Side-chain changes in a nanobody designed against a leucyl/phenylalanyl-tRNA--protein transferase

The starting design is a 120-residue nanobody (VHH) modelled against the leucyl/phenylalanyl-tRNA--protein transferase of Candidatus Marinarcus aquaticus. All structures and binding outcomes described here are computed, and none has been measured.

Target sequence: MQFEYALLDFKELHVSKKVQSLLDKHTFTLVKNERFEEVIQQINGYHKDSWLLPQYTQILKTLFKTPSRDFELCSFELIEKKSNQLIAGELGYCIGKTYTSLTGFFKKEAQYNNCGKLQLVMLAHYLEQHDFDLWNLGHACMSYKIDLGAKVYQREAFLKRWFKAII

Starting nanobody: EVQLVESGGGLVQAGGSLRLSCAASGFLDINDLLTWYRQAPGKEREWVAAILNNGKTVYADSVKGRFTISRDNSKNTVYLQMNSLKPEDTAVYYCNVLRFDGGPDTEPYWGQGTQVTVSS

Residues are numbered sequentially along each chain, without an antibody numbering scheme. The nanobody's framework residues Tyr37 and Trp47 lie against the target helix bearing Tyr56 and Ile59. CDR1 reaches the target's Tyr5, Arg155 and Trp162, CDR2 covers Leu63, Phe71 and Ile95, and CDR3 extends across Trp51, Leu102, His139 and Met142. Each candidate is made from, and compared with, the parent sequence, meaning the best design up to that point.

G103N, in CDR3, leaves computed binding essentially unchanged. The nanobody's Gly103 only grazes target Met142, and asparagine finds no lasting partner, so there appears to be little to gain or lose. The change is not kept.

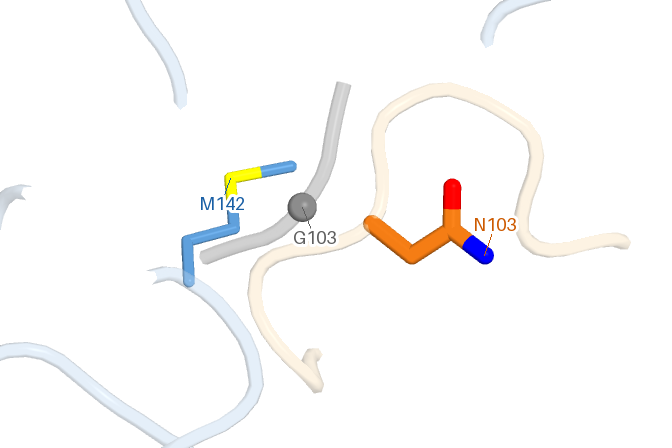
G103N beside target Met142, with the old side chain in gray, the new one in orange and target residues in blue. Only one of the repeated predictions is pictured each time, with dashes for its possible hydrogen bonds; the text counts only contacts that most of the models share.

D29E/N96F is predicted to bind worse. In CDR1, glutamate preserves Asp29's salt bridge to target Arg155 but gives up its hydrogen bond to Tyr5 and its packing on Phe3 and Tyr5. In CDR3, phenylalanine still rests on target Tyr56 but cannot make Asn96's hydrogen bond to it. The pose shifts and several CDR2 contacts disappear. Either change could be responsible, and both are dropped.

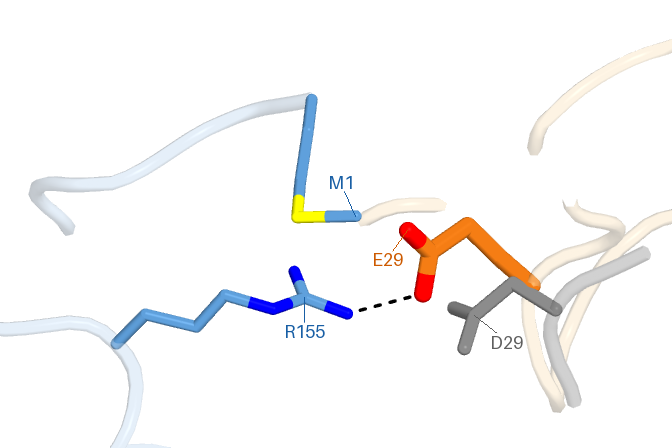
D29E near target Met1 and Arg155, with the old binder laid onto the new pose.

With P104L/T106I, both in CDR3, computed binding goes down. Pro104 lies against target His47 and Met142, whereas leucine keeps only Met142. Isoleucine at 106 settles on target Trp51, which threonine merely brushes. Losing proline's constraint on the loop may outweigh that added contact, although the two effects cannot be separated. The parent sequence stands.

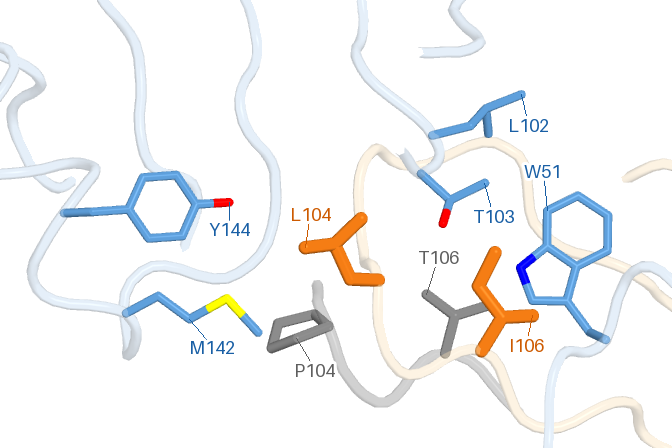
P104L/T106I with target Trp51, Leu102, Thr103, Met142 and Tyr144, the old binder laid onto the new pose.

I30W/L98E is predicted to destabilize the complex severely. In the parent sequence, Ile30 of CDR1 sits against the target's Phe158, Leu159, Trp162 and Phe163, and Leu98 of CDR3 against Trp51 and Tyr56. The candidate cannot be placed reliably, so its contacts are unknown. Extra bulk at the first hydrophobic patch or a charge at the second could be the cause, and the pair is discarded.

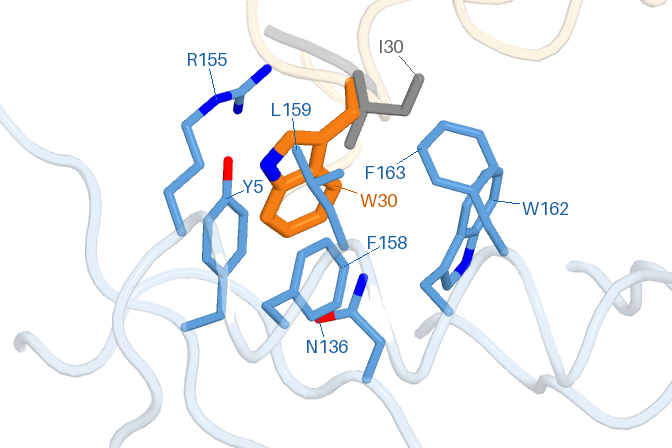
I30W laid onto the earlier design's pose, among target residues including Phe158, Leu159, Trp162 and Phe163.

G103V makes no appreciable difference to predicted binding. Valine leans on target His139, in place of glycine's faint contact with Met142, while the nanobody's Asn53 loses its hydrogen bond to target Tyr93. Position 103 thus seems to accept a polar or a branched side chain without benefit, and glycine stays.

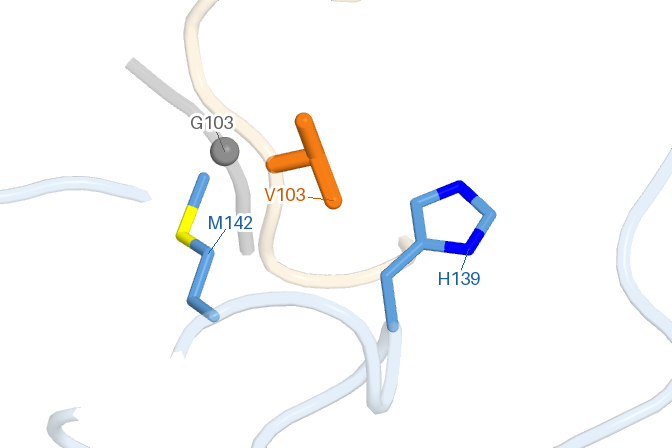
G103V next to target His139 and Met142.

The candidate carrying P108E is predicted to bind far better. Pro108, late in CDR3, can only pack against target Tyr56, whereas glutamate forms a hydrogen bond with it. The nanobody's Asp29 and Trp47 also gain hydrogen bonds, to target His139 and Gln58 respectively, although Tyr37 and Asn53 lose theirs. A carboxylate is a good acceptor for a tyrosine hydroxyl, which plausibly accounts for part of the gain. This candidate becomes the parent sequence.

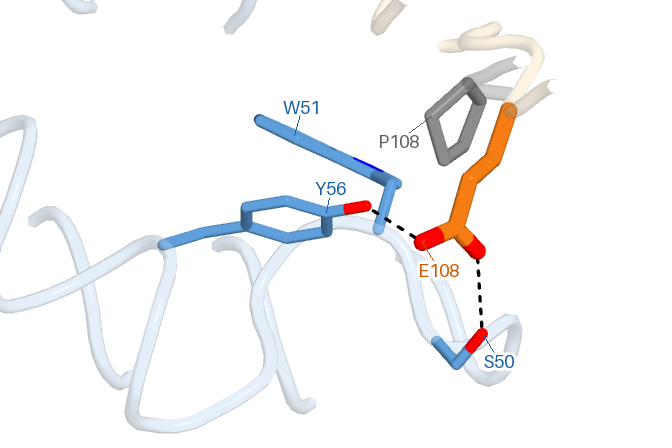
P108E with target Ser50, Trp51 and Tyr56.

For G102Q/P104F, in CDR3, the prediction is worse binding. Glutamine retains Gly102's backbone pairing with target Leu102 and adds hydrogen bonds to Glu90 and Tyr144. Phenylalanine touches target Met142 but lacks Pro104's packing on Tyr46 and backbone hydrogen bond to His47. The neighboring Asp101 trades a backbone bond with target His139 for a salt bridge to Lys145. Replacing a glycine and a proline may distort the loop more than the new bonds repay, and neither change is kept.

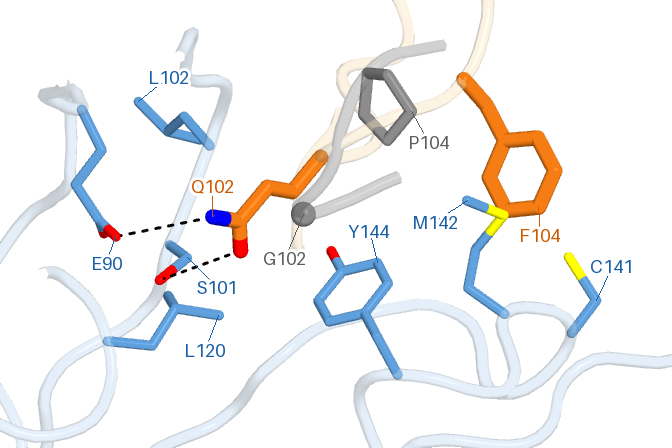
G102Q/P104F among target residues including Glu90, Leu102, Met142 and Tyr144.

Computed binding drops with N31G/D105E. Asn31 of CDR1 now hydrogen-bonds to target Tyr93 and rests on Leu102, and glycine leaves only a trace of the latter contact. At position 105 in CDR3, aspartate and glutamate alike hardly reach the target. Removing the asparagine side chain is the likelier cause, though it is not tested alone. The pair is set aside.

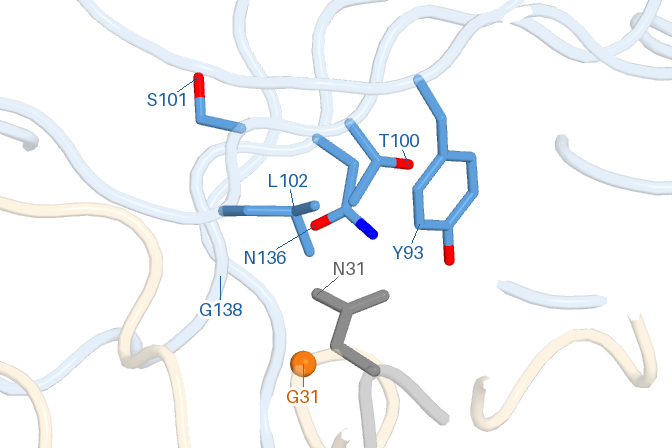
N31G facing target residues including Tyr93, Leu102 and Asn136.

L98K is predicted to destabilize the complex greatly. Leu98 rests on target Tyr56, and lysine lies along both Tyr56 and Trp51 without finding a polar partner. Burying an unpaired charge against these rings is probably costly, a reading that also fits the earlier candidate containing L98E. Leucine is retained.

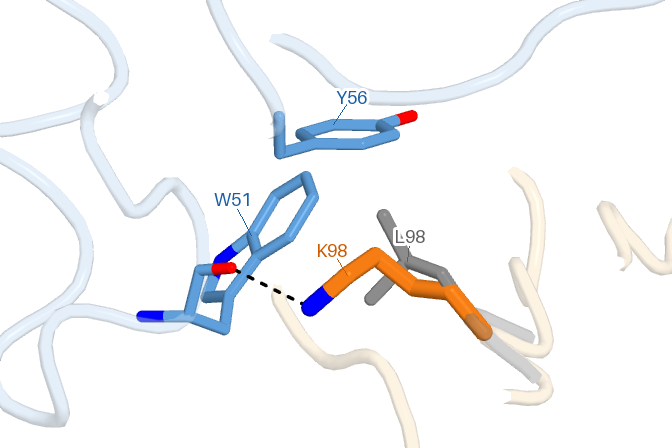
L98K against target Trp51 and Tyr56.

After T35I, in CDR1, computed binding stays about level. Isoleucine keeps threonine's contact with target Ile59 and extends to Tyr56, while the nanobody's Asn54 leaves target Phe71. Either branched side chain seems adequate against this helix, and the parent sequence is unchanged.

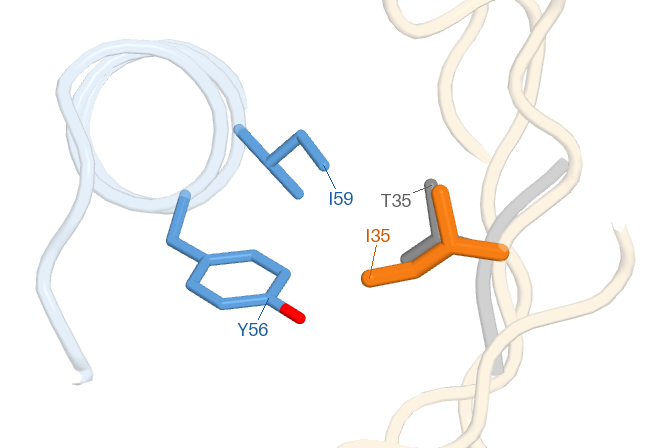
T35I beside target Tyr56 and Ile59.

T57S/T106A is predicted to stabilize the complex. Neither threonine nor serine at position 57 in CDR2 holds a contact with the target. In CDR3, Thr106 skims target Thr103, whereas alanine sits on Trp51. Isoleucine also reached Trp51 in a candidate predicted to bind worse, so that contact alone is no sure explanation. A small side chain may fit more easily, but the gain belongs to the pair, and both changes enter the parent sequence.

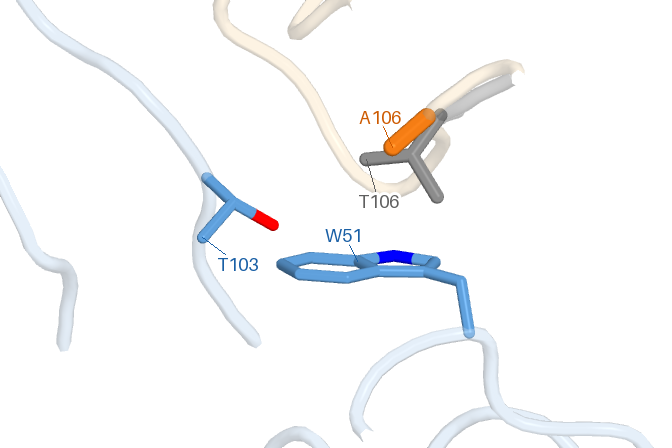
T106A with target Trp51 and Thr103.

D105W lowers computed binding. Asp105 only brushes target His47 and Trp51, while tryptophan lies against Asp49. Elsewhere, the nanobody's Asn31 and Trp47 lose their hydrogen bonds to target Tyr93 and Gln58. The large ring may be poorly suited to this polar stretch and may nudge the nanobody out of position. Aspartate stays.

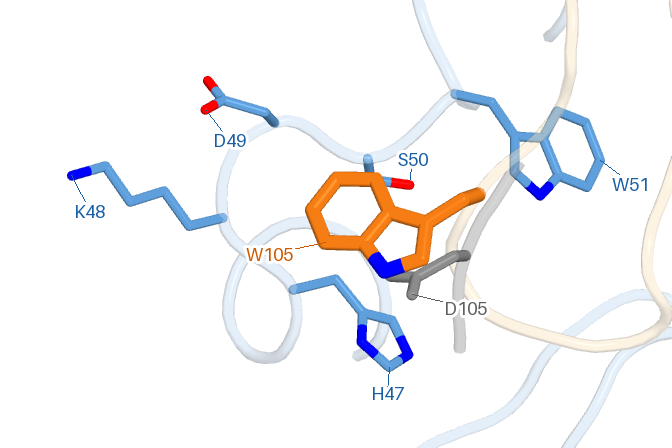
D105W alongside the target segment from His47 to Trp51.

With G55I, computed binding goes up. Gly55 in CDR2 has no persistent contact, whereas isoleucine meets Ile95 on a target strand. Covering this hydrophobic surface probably more than offsets the loss of contact between the nanobody's Leu52 and target Leu63. The change is carried forward.

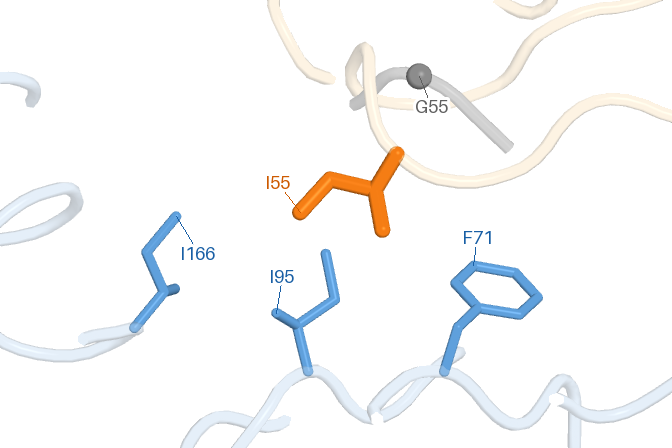
G55I near target Phe71, Ile95 and Ile166.

The L33P candidate is predicted to bind worse. Leu33 in CDR1 packs against target Ile59, while proline gives this up and scarcely reaches Tyr56. The nanobody's Ile30 also leaves target Phe158 and Trp162, and Asn96 loses its hydrogen bond to Tyr56. Proline's short, rigid ring may both remove a hydrophobic contact and reshape CDR1, and it is not adopted.

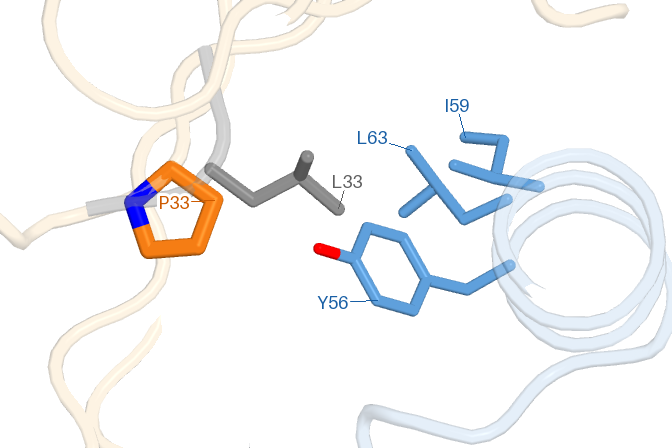
L33P with target Tyr56, Ile59 and Leu63.

I30W on its own leaves predicted binding much the same. Isoleucine contacts target Phe158 and Trp162, and tryptophan exchanges these for Leu159 and Phe163 in the same patch. This tolerance points to L98E as the main liability in I30W/L98E, although that pair was made in an earlier parent sequence. Ile30 is kept.

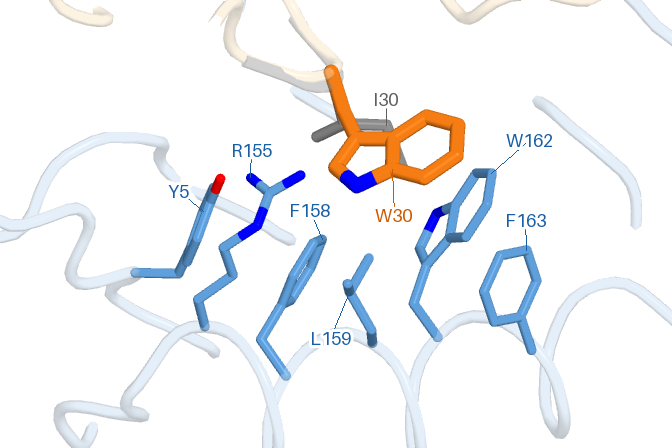
I30W among target residues including Phe158, Leu159, Trp162 and Phe163.

The best design overall carries G55I/T57S/T106A/P108E. It is predicted to bind far better than the starting nanobody, and its interface is modelled with confidence.

Final nanobody: EVQLVESGGGLVQAGGSLRLSCAASGFLDINDLLTWYRQAPGKEREWVAAILNNIKSVYADSVKGRFTISRDNSKNTVYLQMNSLKPEDTAVYYCNVLRFDGGPDAEEYWGQGTQVTVSS

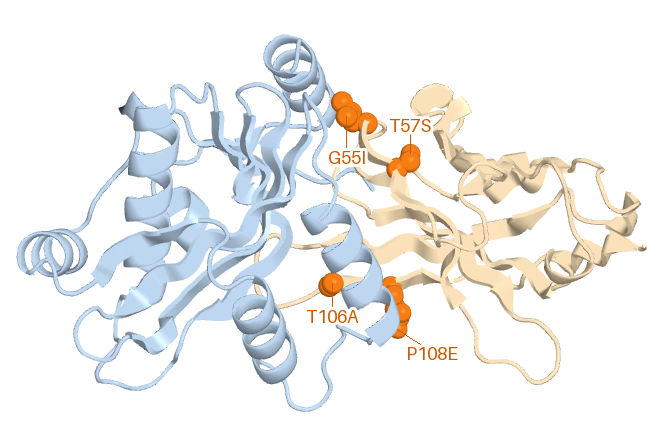
The whole final complex, with the target in pale blue, the nanobody in pale orange and the side chains that differ from the start as orange spheres.

The predictions favor a binder that meets target Tyr56 with both hydrogen bonds and nonpolar packing. Glutamate at nanobody position 108 gives the largest predicted gain, and it works alongside Asn96 and Leu98, the leucine also covering target Trp51. The models further favor hydrophobic side chains at position 33, against target Ile59, and at 55, against Ile95. The patch around target Phe158 and Trp162 accepts isoleucine or tryptophan at position 30. Evidence from paired changes, which is less certain, supports keeping Asp29 for target Tyr5, Asn31 for Tyr93, and Gly102 and Pro104 in CDR3, and using Ser57 together with Ala106.

The predictions argue most strongly against a charge at nanobody position 98, and also against proline at 33 and tryptophan at 105. Added contacts at positions 35 and 103 bring no computed benefit, so this target appears to reward well-matched chemistry at particular sites more than extra contact in general.